# Side-chain swaps in a minibinder against a bacterial TfoX N-terminal domain-containing protein

The target was a bacterial TfoX N-terminal domain-containing protein.

Target sequence: MAEPYLERLVTMVGGARPKTSRGVRLQCRHFFSGAALYANGTICASLTPVGFAVKLSQESRAALLRDGRGKPLRYFEGGPIKKEYVLLSAAVLAEPAAVRAFLRESIRYATSGRQTRPTRR

Starting binder sequence: NFEEDAKKQKKELKELFEKHKKEGMPKSEFDAEFSKRMKSFFKKHGMTRKQRIGMIAWVVHENPALLFYLNENGFDFEEVIQ

Predicted complex (target, then binder):
Amino acid sequence: MAEPYLERLVTMVGGARPKTSRGVRLQCRHFFSGAALYANGTICASLTPVGFAVKLSQESRAALLRDGRGKPLRYFEGGPIKKEYVLLSAAVLAEPAAVRAFLRESIRYATSGRQTRPTRR
Amino acid sequence: NFEEDAKKQKKELKELFEKHKKEGMPKSEFDAEFSKRMKSFFKKHGMTRKQRIGMIAWVVHENPALLFYLNENGFDFEEVIQ
């Protein structure tokens, strides 16, 4: 179910790695219907049938929502929005340099002390 | 409402997994109960196959330990999502 997504995500992450902080451990793993990237054990991105989603600061997500390059991440119709993430457009996914830039931003955000940690209520 | 029920179901599935880990519930018993709860929820809400797949993804997104457990122990996702 997740086979093509893991290989694709590994390739995408490999392209982003050269400018990633040395102290960050990156792992790509199967995520049921797709693949996910973990930075120091914290999930920060996913590539699934619903698309390419990245965890970003509220400011970055808001800008992407305003300019149409992003939309809310919802895994199924009628289900909850994953507020910490933004689903990036297919146009962004089609541009390797953009993908690398968003992955680097997400990794920085997820490994900084500034992210809002997701807590289930 | 559907969204609130989904959140409740996710919470209860997380609690089931925590009980399994803490109390040593047999794998077959855990798998059967997890499957039963998911199927019951899918039937109650008339979910399409696409929605069922998405809900499982959403549930494990919040619980990587559960995801890794299910993957490493050969859980039959196809049986559940039919």
């Amino acid at each position: 179910m997740a086979e093509p997504y893991l290989e694709r995500l590994v390739t995408m992450v490999g392209g982003a790695r050269p400018k990633t902080s040395r102290g960050v451990r990156l792992q790509c793993r199967h995520f049921f219907s797709g693949a996910a990237l973990y930075a120091n054990g914290t999930i920060c991105a996913s590539l699934t049938p619903v698309g390419f989603a990245v965890k970003l600061s509220q400011e970055s997500r808001a800008a992407l929502l305003r300019d149409g390059r992003g939309k809310p991440l919802r895994y199924f119709e009628g289900g909850p929005i994953k507020k910490e993430y933004v689903l990036l457009s297919a146009a962004v996914l089609a541009e390797p340099a953009a993908v690398r830039a968003f992955l680097r931003e997400s990794i920085r955000y997820a490994t900084s002390g500034r992210q809002t940690r997701p807590t289930r209520r | 409402n559907f969204e609130e029920d989904a959140k409740k179901q996710k919470k209860e599935l997380k609690e089931l997994f925590e009980k399994h880990k803490k109390e040593g519930m047999p794998k077959s018993e855990f798998d059967a109960e997890f499957s039963k709860r998911m199927k019951s929820f899918f039937k109650k809400h008339g979910m399409t196959r696409k929605q069922r797949i998405g809900m499982i993804a959403w549930v494990v997104h919040e619980n990587p330990a559960l995801l890794f457990y299910l993957n490493e122990n050969g859980f039959d996702f196809e049986e559940v999502i039919q």

All structures and outcomes described here were predicted by computation, and none was measured in the laboratory.

1. Swapping the binder's valine 60 to glutamate weakened predicted binding. Val60, in helix 3, had rested against the target's Phe31, and the variant could not be placed reliably on the target. A charge was probably a poor partner for that nonpolar ring. The starting sequence remained the working design.

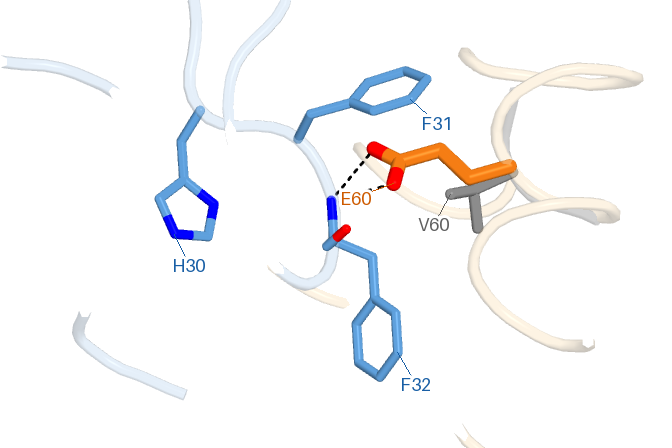
Valine 60 to glutamate near target His30, Phe31 and Phe32, with the old side chain in gray, the new in orange and target residues in blue. In every panel, a dashed line is a polar contact in that particular model; only those that persist from model to model count as bonds in the text.

2. With glutamate 62 to arginine and glutamate 72 to aspartate, the design ranked far worse. The binder's loop residue Glu62 had formed a salt bridge with target Lys82, whereas Glu72 in helix 4 only grazed target Arg29. No dependable complex emerged. Repulsion between the new arginine and Lys82 was a plausible cause, though neither swap was tried alone.

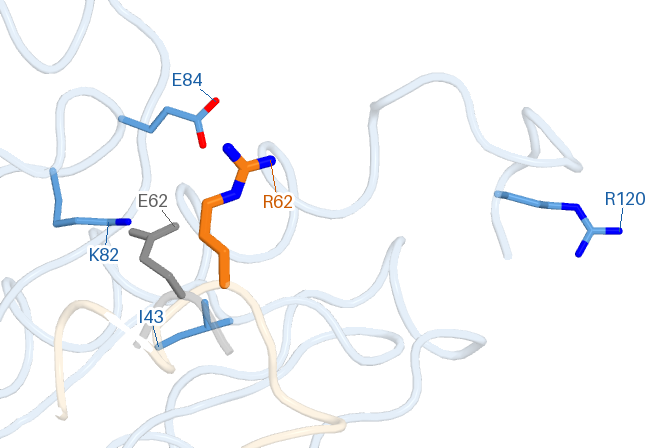
Glutamate 62 to arginine, with target Ile43, Lys82, Glu84 and Arg120.

3. Glycine 54 to valine, paired with glutamate 62 to glutamine, was predicted to diminish binding greatly. Gly54 in helix 3 had lightly brushed target Tyr75 and Phe76, and the variant's placement was uncertain. Valine may have crowded those rings, while neutral glutamine could not preserve the salt bridge to target Lys82.

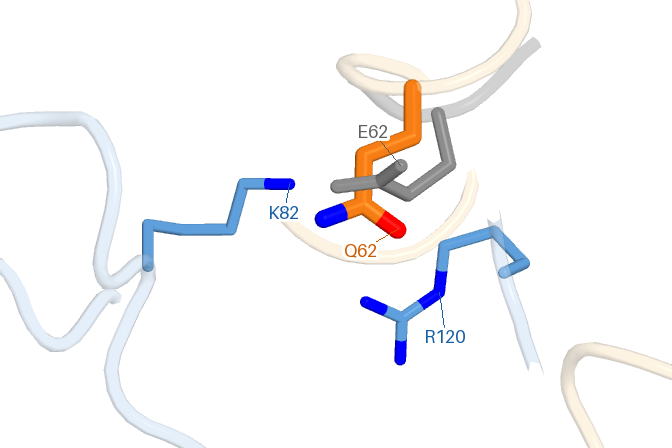
Glutamate 62 to glutamine, overlaid on the earlier design's pose, with target Lys82 and Arg120.

4. Predicted binding was much weaker after the swap of tryptophan 58 to alanine. From helix 3, the tryptophan had lain against target Tyr75, Phe76, Pro80 and Lys82. Without it the model found no convincing arrangement, presumably because a methyl group left most of that surface uncovered.

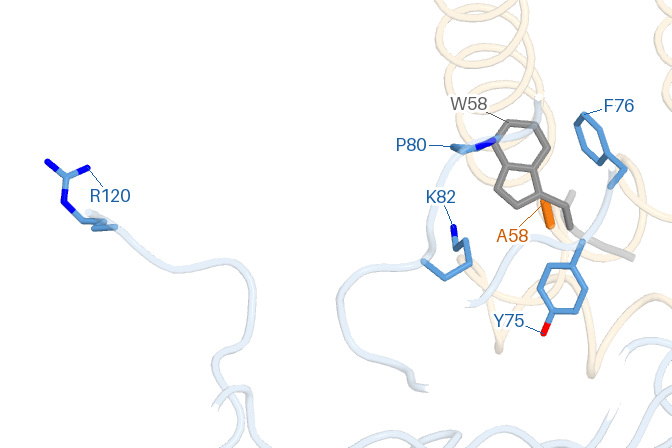
Tryptophan 58 to alanine, with target Tyr75, Phe76, Pro80, Lys82 and Arg120.

5. The swap of tryptophan 58 to tyrosine ranked better and gave the new working design. Tyrosine kept the packing against target Tyr75, Phe76, Pro80 and Lys82. The binder's Glu3, Ala6 and Glu62 gained contacts with target Gly79, Pro80 and Tyr85, respectively, although its His61 lost a hydrogen bond to Tyr85. The smaller ring may have covered the site while letting neighboring residues settle closer.

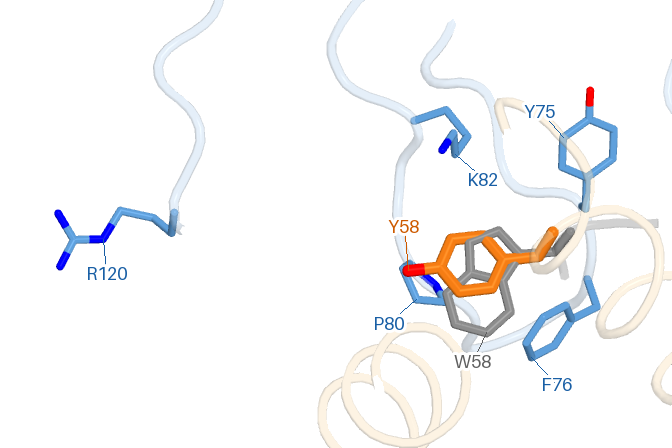
Tryptophan 58 to tyrosine, with target Tyr75, Phe76, Pro80, Lys82 and Arg120.

6. Lysine 7 to isoleucine and methionine 55 to leucine together left predicted binding about the same, and were not retained. Ile7 in helix 1 still met target Pro80, and Leu55 in helix 3 still met target Phe76, suggesting that one aliphatic surface could stand in for another. The binder's His61 gained a hydrogen bond to target Lys82 but lost contact with Ile43.

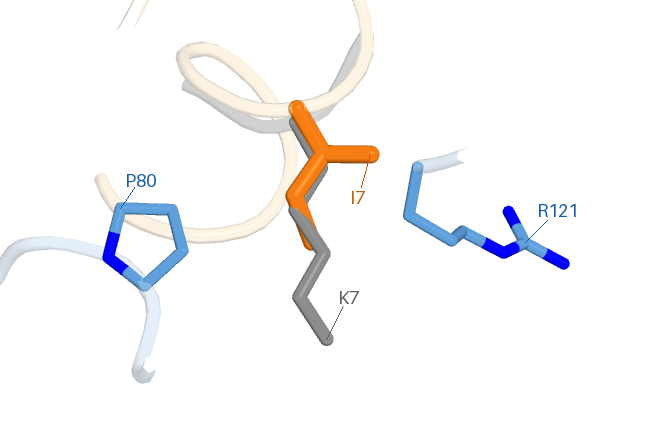
Lysine 7 to isoleucine, with target Pro80 and Arg121.

7. The ranking hardly moved with alanine 57 to asparagine, so the alanine stayed. This helix 3 position continued to touch target Phe31 and Tyr75 and added a hydrogen bond to the backbone of Ser33, while binder His61 regained its bond to target Tyr85. The cost of drawing an amide out of water may have offset these gains.

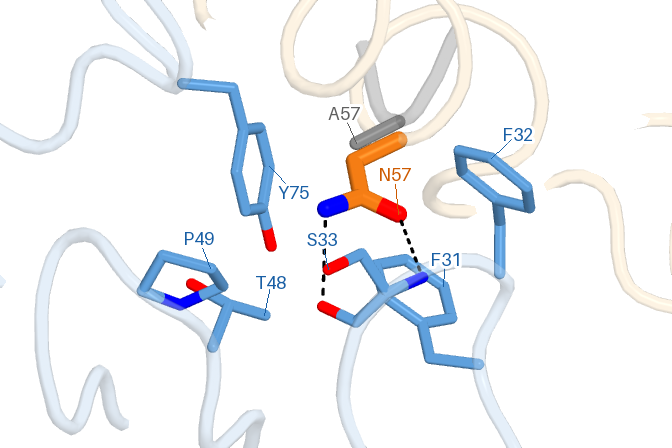
Alanine 57 to asparagine, with target Phe31, Phe32, Ser33, Thr48, Pro49 and Tyr75.

8. A design combining phenylalanine 68 to tyrosine with isoleucine 81 to lysine ranked worse. Phe68 in helix 4 had leaned on target Arg29 and Tyr38, and Ile81 in helix 5 on target Phe32. Neither replacement held a stable contact, and binder His61 parted from target Ile43. Either site, or both, may have been ill suited to a more polar side chain.

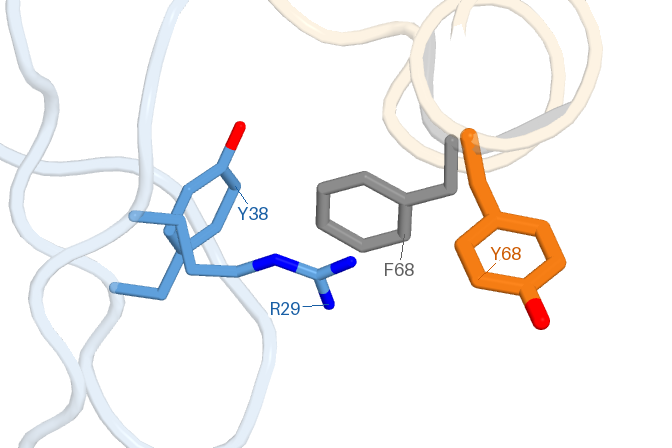
Phenylalanine 68 to tyrosine, with target Arg29 and Tyr38.

9. Methionine 47 to asparagine was predicted to diminish binding sharply. The methionine had reached from a binder loop to target Phe76, a contact the shorter, polar asparagine did not sustain. Binder Gln51 also lost both Phe76 and its hydrogen bond to the backbone of target Glu77, and binder Tyr58 lost target Tyr75. A new salt bridge from binder Glu72 to target Arg29 did not compensate. Met47 thus appeared to support the surrounding interface.

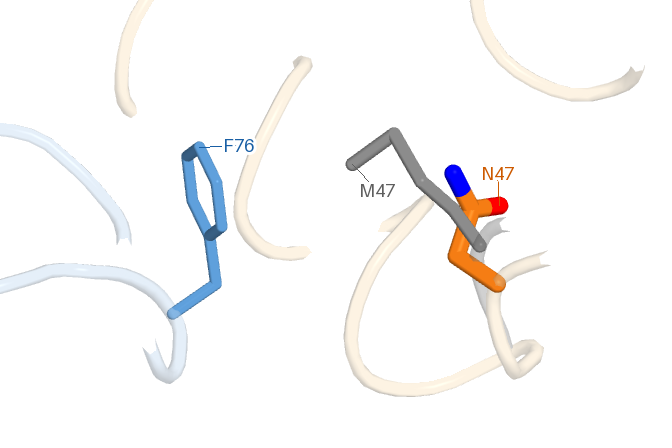
Methionine 47 to asparagine, with target Phe76.

10. Swapping phenylalanine 2 to histidine and tyrosine 58 to aspartate gave weaker predicted binding. His2 in helix 1 kept target Gly78, and Asp58 kept target Tyr75 and Pro80 while forming a salt bridge and a backbone hydrogen bond with Lys82. However, both let go of target Phe76, as did binder Gln51. Hydrogen bonds from binder Gln51 and Glu62 also disappeared. The new charge pair was apparently worth less than the packing surrendered.

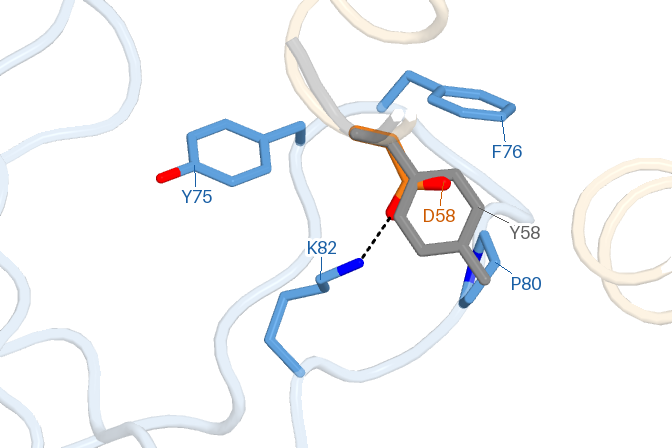
Tyrosine 58 to aspartate, with target Tyr75, Phe76, Pro80 and Lys82.

11. Phenylalanine 77 to tyrosine with isoleucine 81 to arginine ranked far worse. Both helix 5 residues had bordered target Phe32; Tyr77 still did, but Arg81 found no lasting partner. Binder Glu62 also lost its packing on target Tyr85. As in design 8, a positive charge at position 81 accompanied a decline, although the second swap again left the cause unresolved.

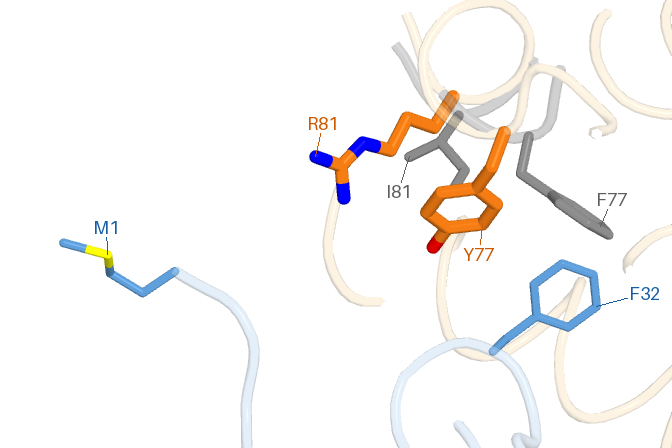
Phenylalanine 77 to tyrosine and isoleucine 81 to arginine, with target Met1 and Phe32.

12. Lysine 7 to arginine and glycine 54 to isoleucine made predicted binding far weaker. Arg7 stayed on target Pro80, while Ile54 pressed against target Pro49, Val50, Tyr75 and Phe76. Binder residues 53 and 57 gained backbone hydrogen bonds to target Ser33, but binder Phe2, Ala6 and Gln51 lost target Gly78, Pro80 and Phe76, respectively. Bulk at position 54 may have levered the binder out of place, which would also fit design 3.

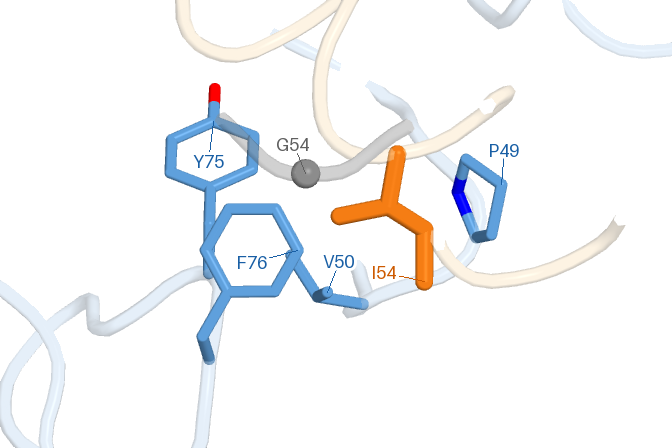
Glycine 54 to isoleucine, with target Pro49, Val50, Tyr75 and Phe76.

13. The ranking fell steeply with glutamate 3 to phenylalanine and alanine 57 to glycine. Glu3 in helix 1 had paired with target Arg74 and touched Gly79 and Pro80, while Ala57 had sat against target Phe31 and Tyr75. The variant had no trustworthy docked structure. Loss of the salt bridge, loss of the methyl group and glycine's tendency to loosen helices could each have contributed.

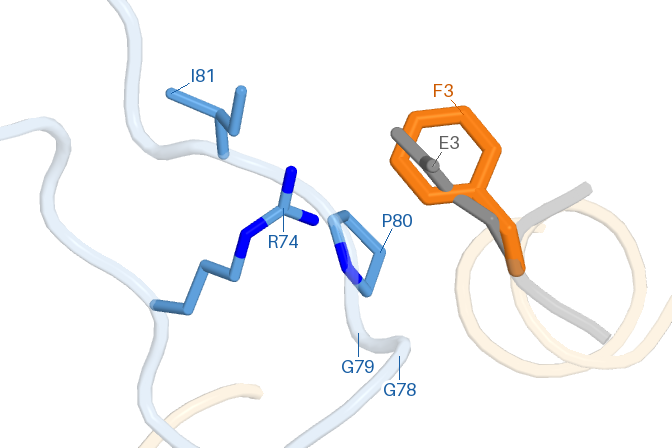
Glutamate 3 to phenylalanine, with target Arg74, Gly78, Gly79, Pro80 and Ile81.

14. Alanine 6 to leucine, made alongside leucine 67 to tyrosine, ranked far worse. Leu6 in helix 1 added target Phe76 to its Pro80 contact. Tyr67 in helix 4 spread from target Phe31 to His30 and Phe32, hydrogen bonding to the latter's backbone. Yet binder Phe2, Glu3 and Lys7 lost target Gly78, Gly79 and Pro80, respectively, suggesting that the added bulk displaced helix 1.

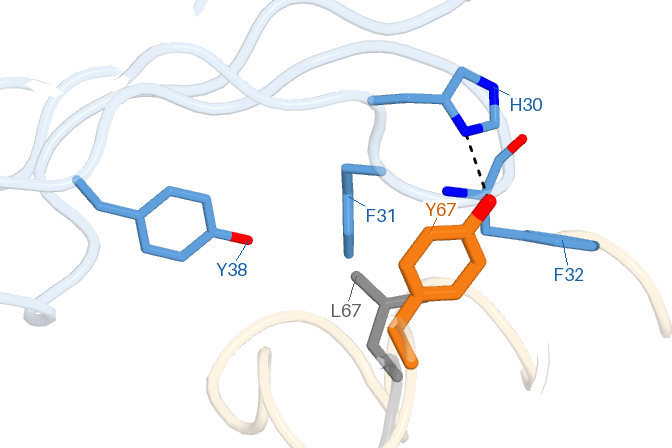
Leucine 67 to tyrosine, with target His30, Phe31, Phe32 and Tyr38.

15. Isoleucine 56 to methionine and valine 60 to leucine produced no clear change in predicted binding, and the working design stood. In helix 3, Met56 remained on target Phe32, and position 60 shifted from target Phe31 to Phe32. Unlike the earlier glutamate, this pair kept the surface nonpolar, which probably explained the tolerance.

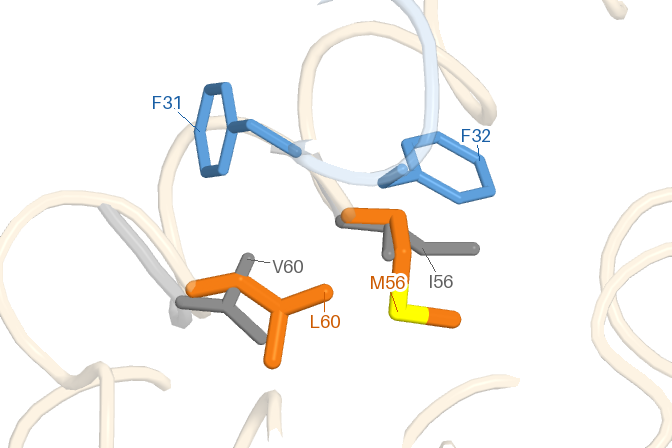
Valine 60 to leucine and isoleucine 56 to methionine, with target Phe31 and Phe32.

16. Glutamate 78 to tryptophan ranked about level with the working design and was set aside. The helix 5 glutamate had made no persistent contact, whereas tryptophan reached target Phe32. Several binder side chains already met that ring, so another may have added little.

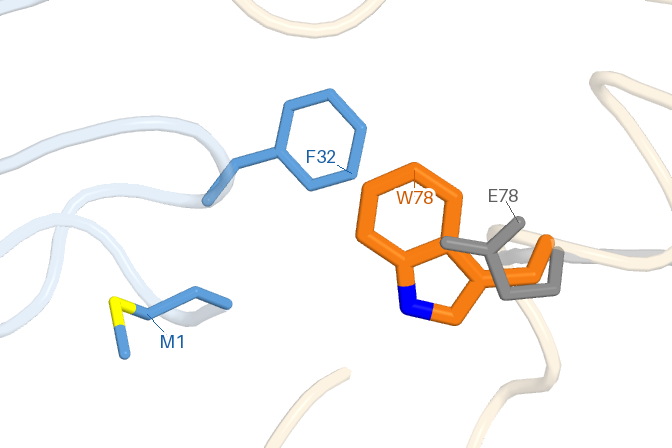
Glutamate 78 to tryptophan, with target Met1 and Phe32.

17. On its own, isoleucine 56 to leucine was predicted to diminish binding. Leucine still touched target Phe32, and the only contact lost was between binder Glu62 and target Tyr85. The contacts did not clearly explain the decline, though the two isomers may have fitted the ring differently.

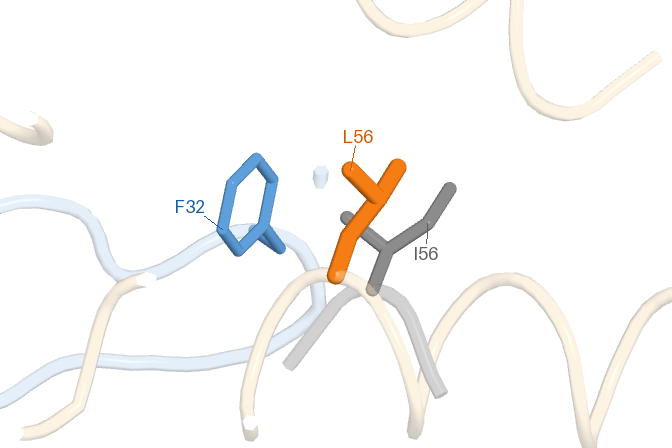
Isoleucine 56 to leucine, with target Phe32.

18. Methionine 55 to phenylalanine, together with asparagine 71 to glutamate, was predicted to boost binding, and both swaps entered the working design. Phe55 preserved the contact with target Phe76, now ring against ring. Position 71 in helix 4, previously without a steady partner, just reached target His30 and Phe32, and binder His61 recovered its hydrogen bond to target Tyr85. Aromatic packing may have helped, but the gain could not be assigned to either swap.

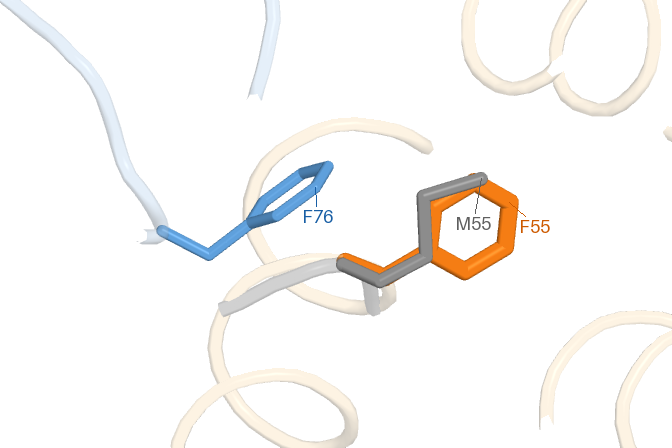
Methionine 55 to phenylalanine, with target Phe76.

Design 18 was the best overall. It carried tryptophan 58 to tyrosine, methionine 55 to phenylalanine and asparagine 71 to glutamate, ranked far better than the starting binder, and had a confidently predicted interface.

Final binder sequence: NFEEDAKKQKKELKELFEKHKKEGMPKSEFDAEFSKRMKSFFKKHGMTRKQRIGFIAYVVHENPALLFYLEENGFDFEEVIQ

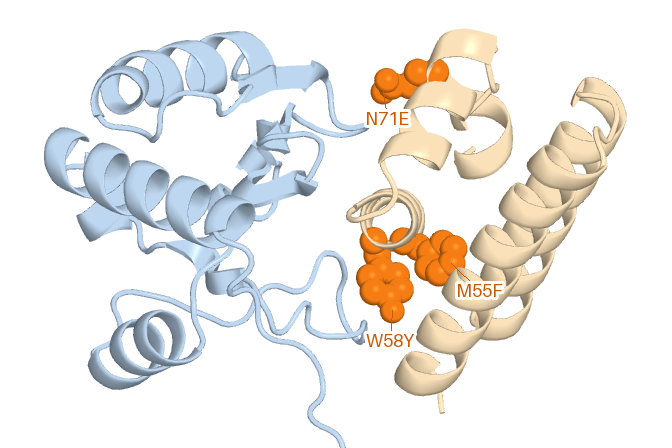
The whole final complex, with the target in pale blue, the binder in pale orange and side chains differing from the start as orange spheres.

The predictions favored a binder that covered two largely nonpolar patches on the target's loops. At target Tyr75, Phe76 and Pro80, they favored an aromatic at binder position 58, preferably tyrosine, and a long nonpolar Met47, accompanied by Phe2 and Phe55. Small residues at binder positions 54 and 6 appeared safest, although larger ones were only tried in paired swaps. At target Phe31 and Phe32, the preferred surface was hydrophobic, formed by binder Ile53, Ile56, Ala57, Val60, Leu67, Phe77 and Ile81, with Phe68 nearby on target Arg29 and Tyr38.

Polar contacts completed the modelled interface. Binder His61 hydrogen bonded to target Tyr75 and Tyr85, binder Gln51 bonded to the backbone of target Glu77, and the acidic binder residues Glu62 and Glu3 paired with target Lys55 and Lys82 and with Arg74, respectively. The predictions argued against charge at binder position 60, leucine at 56, alanine at 58 and asparagine at 47 and, less directly, against positive charge at 81 or removing the acids at 3 and 62. Extra contacts were not enough in themselves, especially when they came at the expense of packing along the target's loop from Tyr75 to Pro80.